# Substitutions in a minibinder for urease subunit gamma

The target is urease subunit gamma.

Target sequence: MHLMPREQEKLMIVVAADLARRRQARGLKLNFPESVAIISYELIEGARDGRTVADLMSYGTTLLTRDDVMEGVPEMIHDVQIEATFPDGTKLVTVHDPIR

Starting binder sequence: SELSHEEYDEIYDELMREKGKKLLNLEFAKGFAKRAVKRLRKNGHSKDDVLLILFFLYRFFSKFLNDDEKSELYDYAMKLLNQ

Structure prediction before any mutation:
Amino acid sequence: MHLMPREQEKLMIVVAADLARRRQARGLKLNFPESVAIISYELIEGARDGRTVADLMSYGTTLLTRDDVMEGVPEMIHDVQIEATFPDGTKLVTVHDPIR
Amino acid sequence: SELSHEEYDEIYDELMREKGKKLLNLEFAKGFAKRAVKRLRKNGHSKDDVLLILFFLYRFFSKFLNDDEKSELYDYAMKLLNQ
Repeated sequence: MHLMPREQEKLMIVVAADLARRRQARGLKLNFPESVAIISYELIEGARDGRTVADLMSYGTTLLTRDDVMEGVPEMIHDVQIEATFPDGTKLVTVHDPIR
Repeated sequence: SELSHEEYDEIYDELMREKGKKLLNLEFAKGFAKRAVKRLRKNGHSKDDVLLILFFLYRFFSKFLNDDEKSELYDYAMKLLNQ
């Protein structure tokens, strides 16, 4: 079975986010890819839960604080963009400056 | 640990510098991924750290690649992960 690129990306996001959460639970501040993984994962899950694009764009800014991440990470993440499957179809979600 | 976090940030900085200078294509993406993985392994980082950097690079380069190229990069990344 060959996965489409969107399916490949989703699998990587799920695995990467799981790894990031385990490191967070160990008391580590998150680096750039860990932060992106967690935000992306929560957007994908929020879409499956039926949240609107507008809601997810706001929600995505509440997931990580500056204290959750290593110094410099908030400024490195200009936006997080993901194609997510909603109950009514696939839509693009972009969260600008998600770590405030 | 914490060294792997700093190396991710260094890799990001290197990647941002290259974004402004070069056409980012599949061959560059594969080469960059190989070098990044080699660097992490040489510095004693785990397979989990390798997976995280490959996730980041895949998402970054996917913006410049068509579907066939994305799939090839994915397969290459999985190959690097399992070495």

Every effect reported here rests on how a structure prediction model rates the interface, so structures and outcomes alike are computed, not measured.

## Step 1: Y8R and Y74L

Problem: In the starting binder, the first parent, Tyr8 on helix 1 rests against the target's Asn31 and Pro33, and Tyr74 on helix 4 against its Gln8 and Met12. What do Y8R and Y74L do together?

Solution: The pair scores below the parent and is dropped. The model cannot place this variant reliably, so no contacts explain the result, and neither substitution can be blamed alone.

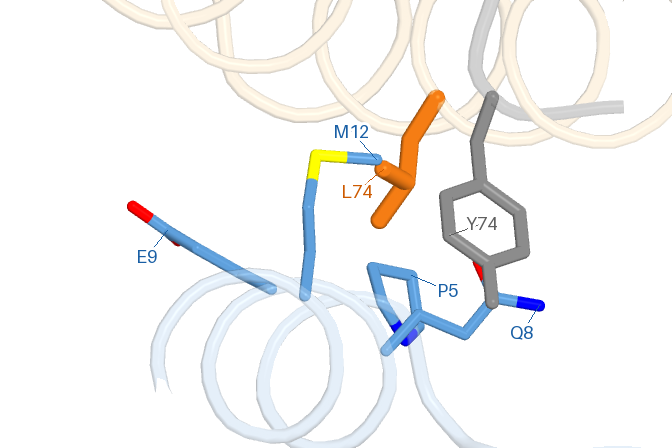
Y74L near target Gln8 and Met12, with the old side chain gray, the new one orange and target residues blue. Here and below, any dashes link polar atoms that lie close in one sampled model; the text goes by what most predictions agree on, which may be fewer bonds.

## Step 2: L52K

Problem: Binder Leu52, on helix 3, touches target Ala16, Leu19 and Glu34. How does lysine fare there?

Solution: L52K is strongly disfavored by the calculation, and leucine stays. No dependable binding geometry emerges. Burying a charge beside Ala16 and Leu19 may cost more than Glu34 could repay.

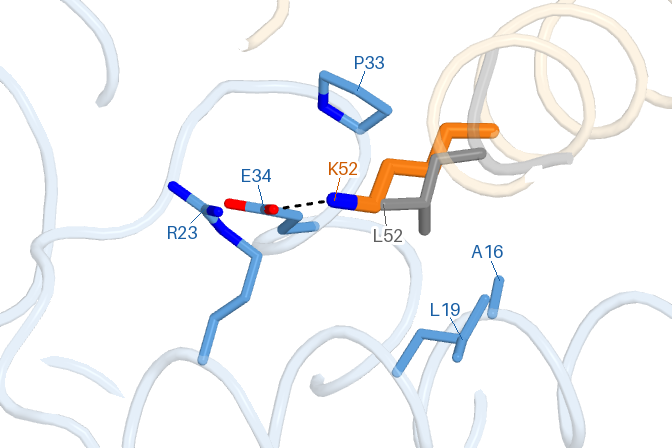
L52K beside target Ala16, Leu19 and Glu34.

## Step 3: D48V

Problem: Asp48, on the binder's helix 3, lies against target Leu19. Does valine suit this spot?

Solution: D48V is predicted to weaken binding and is set aside. A nonpolar residue might seem a natural partner for leucine, but the modelled complex is too uncertain to show why it loses.

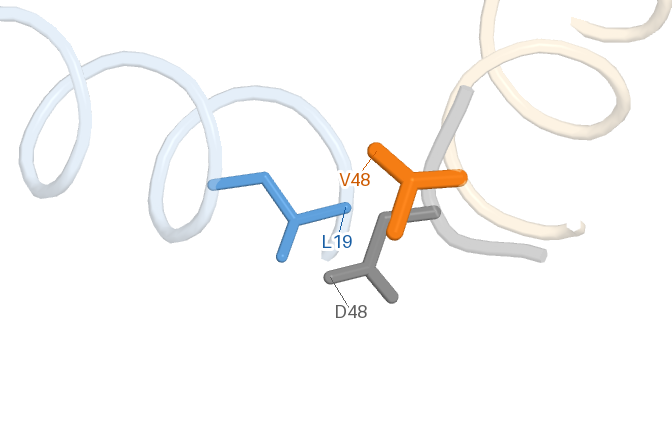
D48V next to target Leu19.

## Step 4: L51Y

Problem: Leu51, also on the binder's helix 3, meets target Val15 and Ala16. What happens with the larger tyrosine?

Solution: L51Y scores far above the parent and is carried forward. Tyr51 keeps both contacts and adds target Met12 and Leu19, while binder Glu2 now reaches target Leu28. The ring probably covers this nonpolar helix face more fully than leucine does.

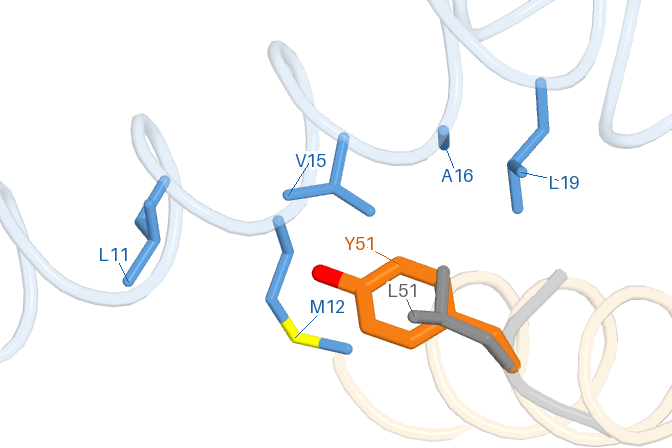
L51Y with target Met12, Val15, Ala16 and Leu19.

## Step 5: L52F

Problem: In the new parent, binder Leu52 sits among target Ala16, Pro33 and Glu34. Is phenylalanine a better fit?

Solution: L52F is expected to hurt and is not kept. Phe52 touches target Ala16, Leu19, Ala20, Arg23 and Glu34 but leaves Pro33, and binder Tyr51 gains a hydrogen bond to the backbone of target Met12. The added contacts do not explain the decline; the ring may be too bulky to settle well.

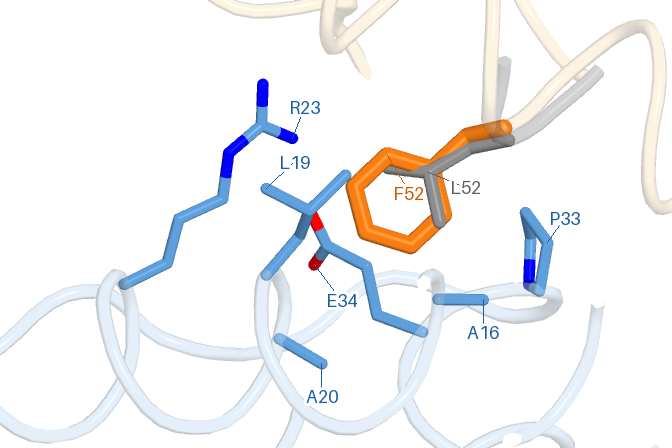
L52F among target Ala16, Leu19, Ala20, Arg23, Pro33 and Glu34.

## Step 6: Y74L

Problem: Binder Tyr74 lies on target Gln8 and Met12. What does Y74L do by itself?

Solution: It is predicted to weaken binding greatly, so tyrosine remains. Leu74 touches the same residues, but binder Asp67 and Lys70 leave target Pro5 as binder Ser71 meets it, and binder Glu2 loses target Leu28. Leucine's particular shape may shift how helix 4 sits.

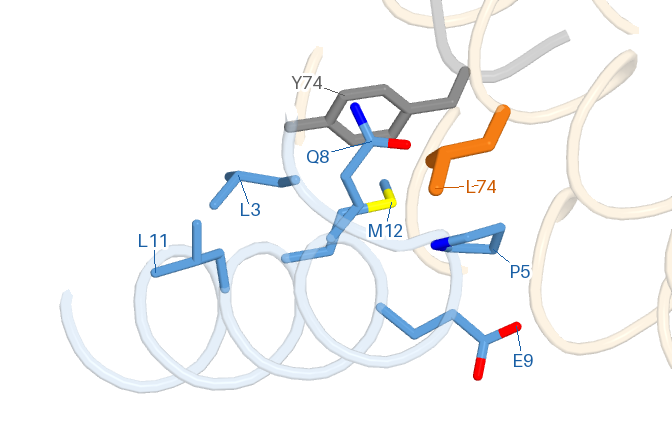
Y74L with target Pro5, Gln8 and Met12.

## Step 7: E2Q and L3I

Problem: In the binder's N-terminal loop, Glu2 forms salt bridges with target Arg23 and Arg26 and touches Leu28. Binder Leu3 only grazes target Arg23, Asn31 and Met70. What follows from E2Q with L3I?

Solution: The calculation favors the pair, and both join the parent. Gln2 contacts target Arg23, Leu28 and Met70 and hydrogen-bonds to Glu34 and the Lys29 backbone. The backbone of Ile3 hydrogen-bonds to target Asn31. These bonds plausibly outweigh the lost salt bridges and a new approach of like charges, binder Asp49 and target Glu34. This step alone cannot divide the credit.

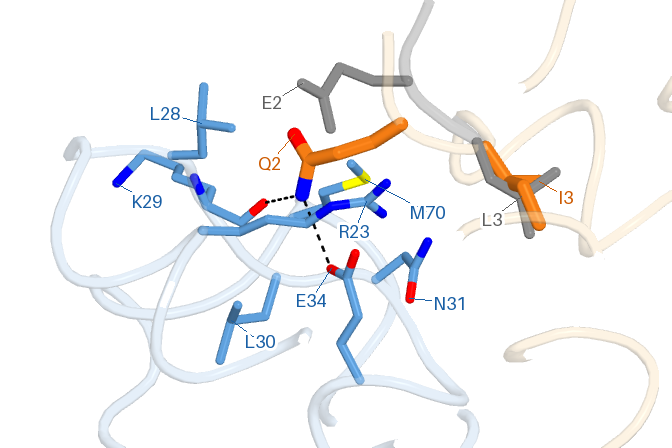
E2Q and L3I near target Arg23, Leu28, Lys29, Asn31, Glu34 and Met70.

## Step 8: Y8F

Problem: Binder Tyr8 now nestles against target Phe32, Pro33 and Met76. Does removing its hydroxyl matter?

Solution: Y8F is predicted to strengthen binding and is retained. Phe8 keeps the same neighbors, binder Tyr12 gains contact with target Met76, and binder Arg59 hydrogen-bonds to target Ser40. This nonpolar patch likely prefers a ring with no hydroxyl to strip of water.

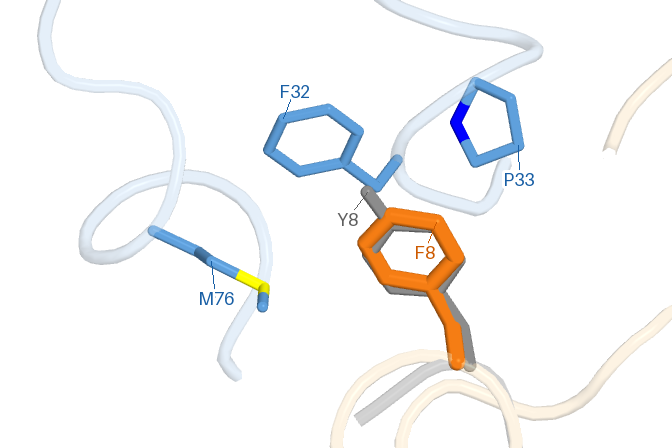
Y8F against target Phe32, Pro33 and Met76.

## Step 9: Y74F

Problem: Binder Tyr74 still contacts target Gln8 and Met12. What does the same hydroxyl removal do here?

Solution: Y74F scores about level with the parent, which stands. Phe74 holds both contacts, and binder Tyr51 gains a hydrogen bond to the target's Met12 backbone. The hydroxyl at position 74 appears dispensable.

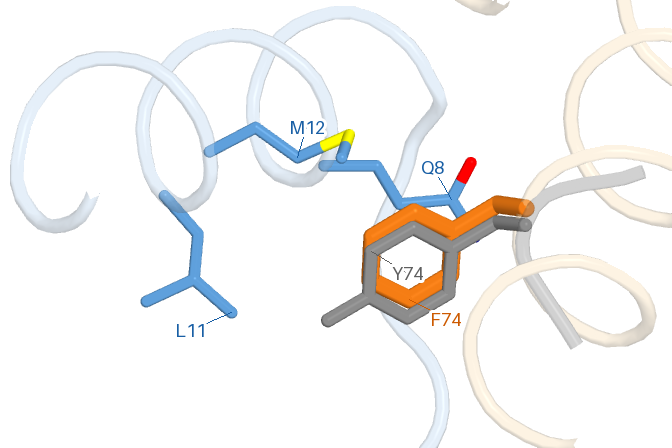
Y74F beside target Gln8, Leu11 and Met12.

## Step 10: I3L

Problem: Binder Ile3 hydrogen-bonds through its backbone to target Asn31. What if it returns to leucine?

Solution: The calculation is indifferent to I3L, so Ile3 stays. The backbone bond persists, binder Gln2 adds packing against target Glu34, and binder Asp9 loses target Met76. Since either side chain serves, E2Q probably accounts for the gain in step 7.

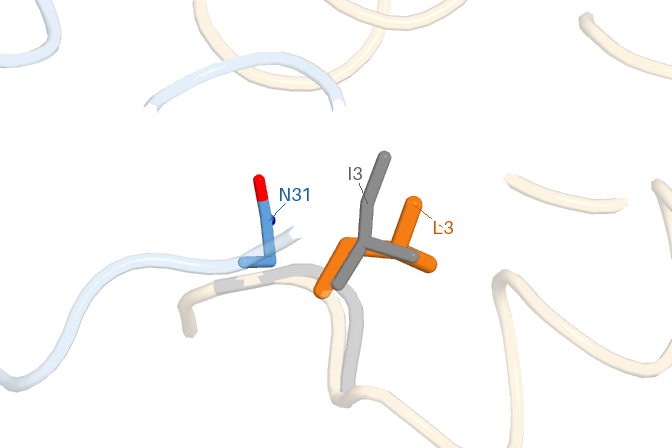
I3L next to target Asn31.

## Step 11: L52R

Problem: Binder Leu52 contacts target Ala16, Pro33 and Glu34. How does arginine, with its long reach, compare?

Solution: L52R scores far below the parent and is rejected. Arg52 forms a salt bridge with Glu34 but also approaches the positive target Arg23. In the binder's loop, Gln2 loses target Leu28 and its hydrogen bond to Glu34, and Ile3 loses its bond to target Asn31. Repulsion and a dislodged loop likely outweigh the salt bridge.

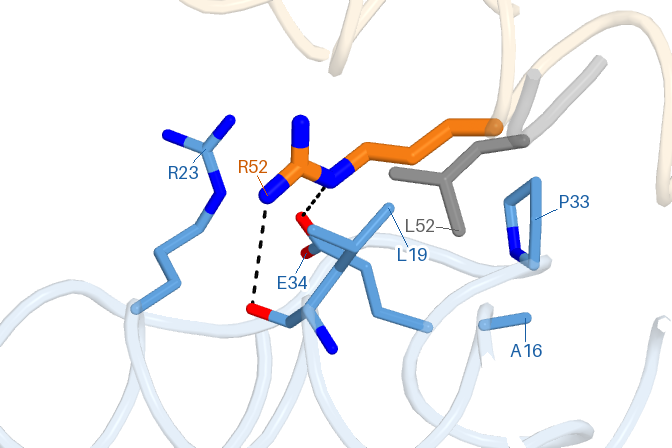
L52R among target Ala16, Arg23, Pro33 and Glu34.

## Step 12: Q2L and F56V

Problem: Binder Gln2 touches target Arg23, Leu28 and Met70 and hydrogen-bonds to Lys29 and Glu34, while Phe56 on helix 3 meets target Phe32. What do Q2L and F56V bring?

Solution: Together they are expected to hurt badly, and neither is kept. Leu2 retains only Arg23, Val56 touches target Phe32 and Pro33, and binder His5 loses target Val73. The missing glutamine hydrogen bonds are a plausible cause, but losing the ring at position 56 may also matter.

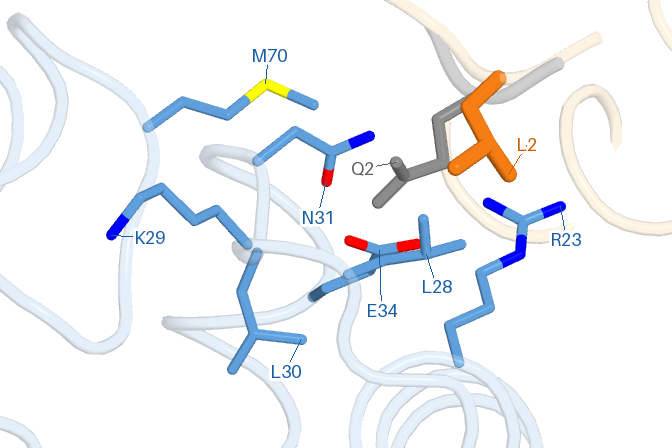
Q2L near target Arg23, Leu28, Lys29, Glu34 and Met70.

## Step 13: M78L

Problem: Met78, on the binder's helix 4, just brushes target Met12. Does leucine change anything?

Solution: M78L leaves predicted binding essentially unchanged and is not adopted. Leu78 has no consistent partner on the target, suggesting that this position lies outside the working interface.

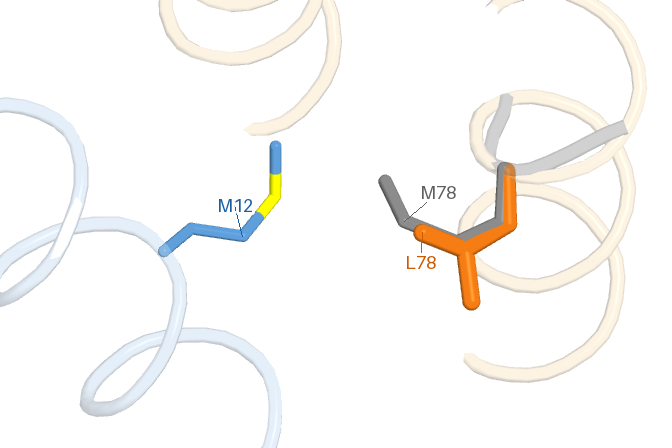
M78L near target Met12.

## Step 14: Y74H

Problem: Binder Tyr74 leans on target Gln8 and Met12. How does the smaller, more polar histidine ring do?

Solution: Y74H is neither favored nor disfavored, and the parent holds. His74 preserves both contacts and adds a hydrogen bond to Gln8. That bond may merely replace one with water, for little net gain.

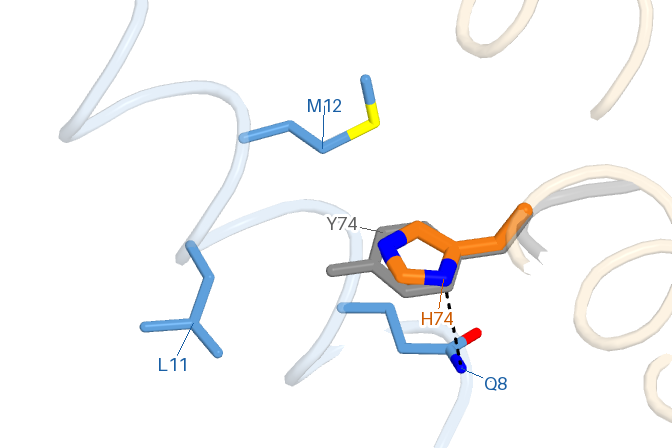
Y74H with target Gln8, Leu11 and Met12.

## Step 15: R59A

Problem: Arg59, on the binder's helix 3, makes a salt bridge with target Glu9 and hydrogen bonds with target Ser40 and the Gln81 backbone. What is the effect of trimming it to alanine?

Solution: R59A scores about the same as the parent, which keeps arginine. Ala59 makes no lasting target contact, so the contacts alone do not explain the tie. Perhaps arginine's bonds only just repay the cost of ordering and desolvating it.

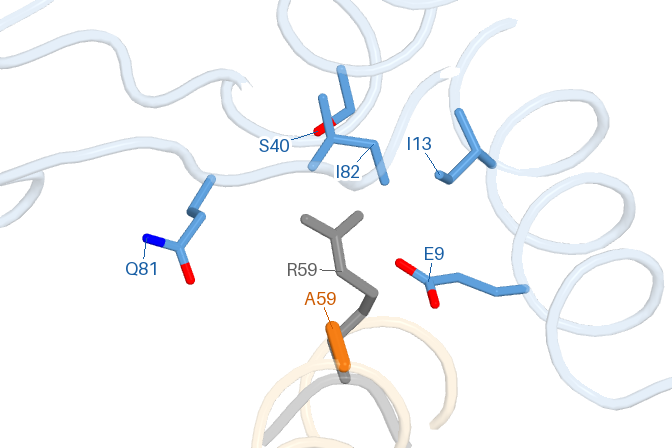
R59A facing target Glu9, Ser40 and Gln81.

## Step 16: Y51F

Problem: Binder Tyr51 spans target Met12, Val15, Ala16 and Leu19. How does phenylalanine compare?

Solution: Y51F is expected to make little difference, and tyrosine stays. Phe51 gives up Leu19 but keeps the others. The gain in step 4 therefore seems to come from the ring rather than the hydroxyl.

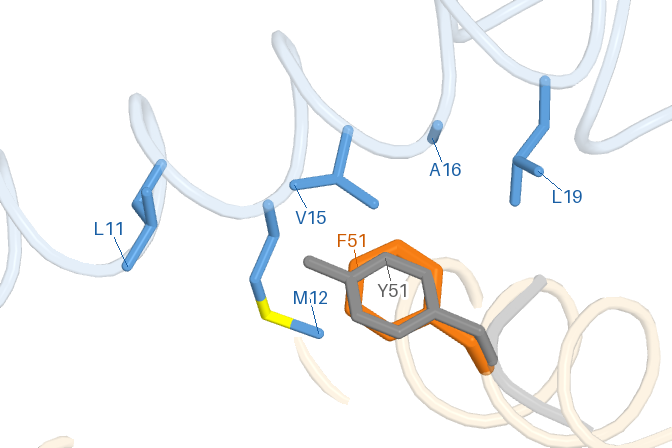
Y51F with target Met12, Val15, Ala16 and Leu19.

## Step 17: H5F and Y51F

Problem: His5, on the binder's helix 1, touches target Met70, Gly72, Val73 and Met76, and Tyr51 covers target Met12, Val15, Ala16 and Leu19. What if both become phenylalanine?

Solution: The variant roughly ties with the parent and does not replace it. Phe5 loses Met70 and Phe51 again loses Leu19. Because Y51F alone is neutral, H5F is probably close to neutral too.

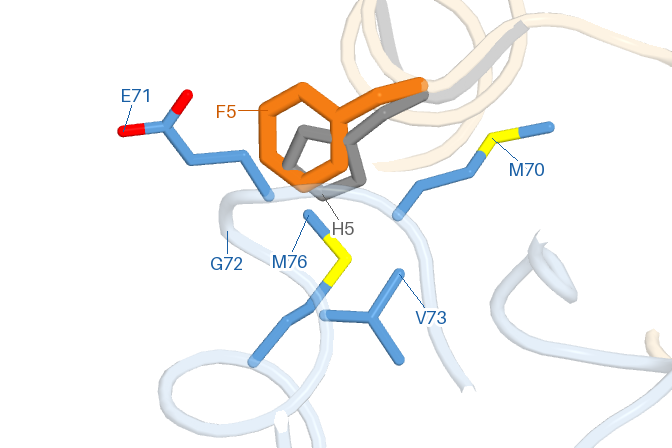
H5F beside target Met70, Gly72, Val73 and Met76.

## Step 18: D48S

Problem: Binder Asp48 still rests on target Leu19. What does serine do in its place?

Solution: D48S has no appreciable predicted effect, so aspartate remains. Ser48 keeps the contact, while binder His5 loses target Met76. The charge seems unnecessary. Given step 3, the site may prefer polar residues or dislike valine's branching in a helix, although the parents differ.

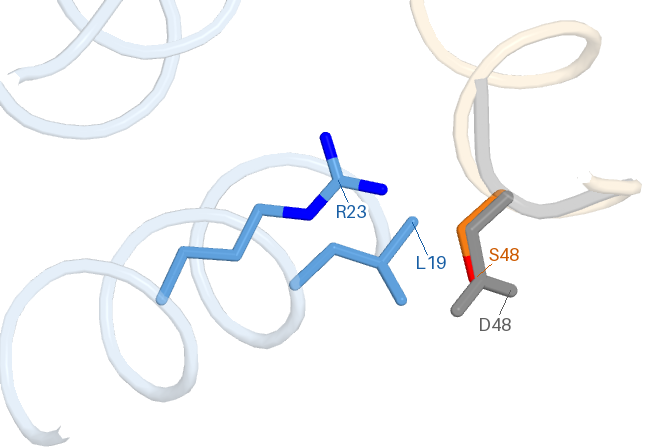
D48S near target Leu19 and Arg23.

## Step 19: Y12M and Y74V

Problem: Tyr12, on the binder's helix 1, contacts target Met76, and Tyr74 contacts target Gln8 and Met12. How do Y12M and Y74V fare together?

Solution: They score on a par with the parent and are not carried forward. Binder Met12 touches target Phe32, and Val74 keeps only Gln8. Binder Tyr51 gains a hydrogen bond to the target's Met12 backbone, while binder Phe55 loses target Val36. A ring at position 74 is apparently not essential here, though one substitution could be offsetting the other.

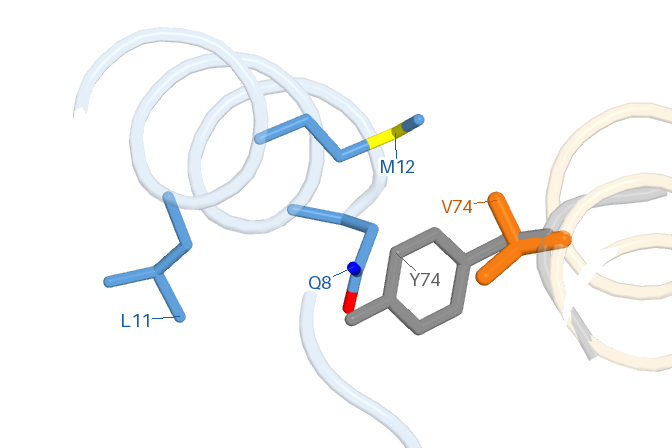
Y74V beside target Gln8, Leu11 and Met12.

## The design with E2Q, L3I, Y8F and L51Y

The highest-ranked design is the parent from step 8. It scores far above the start, and its interface is predicted with confidence.

Final binder sequence: SQISHEEFDEIYDELMREKGKKLLNLEFAKGFAKRAVKRLRKNGHSKDDVYLILFFLYRFFSKFLNDDEKSELYDYAMKLLNQ

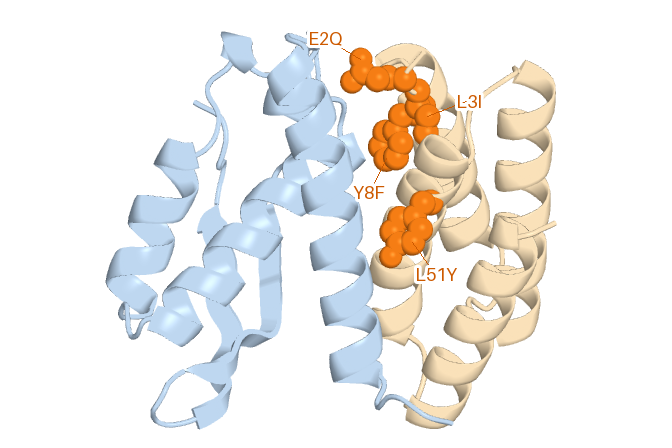
The whole final complex, with the target pale blue, the binder pale orange and side chains that differ from the start as orange spheres.

## What the predictions favor for this target

The predictions favor a nonpolar center on binder helix 3. Position 51 does best with an aromatic ring, tyrosine or phenylalanine, over target Met12, Val15 and Ala16. Position 52 prefers leucine: phenylalanine is disfavored, and lysine and arginine strongly so, despite the nearby target Glu34. Binder Phe55 also packs broadly against the target, though no substitution tests it.

Around that center, the calculation favors phenylalanine at binder position 8, against target Phe32, Pro33 and Met76. At position 2 it favors glutamine, whose amide can hydrogen-bond to target Glu34 and the Lys29 backbone.

Binder positions 3, 5, 59 and 78 tolerate the substitutions tried. Position 74 accepts tyrosine, phenylalanine or histidine, and valine alongside Y12M, while position 48 accepts aspartate or serine. The changes to avoid, by these predictions, are positive charge or extra bulk at 52, leucine at 74, valine at 48, and Q2L combined with F56V.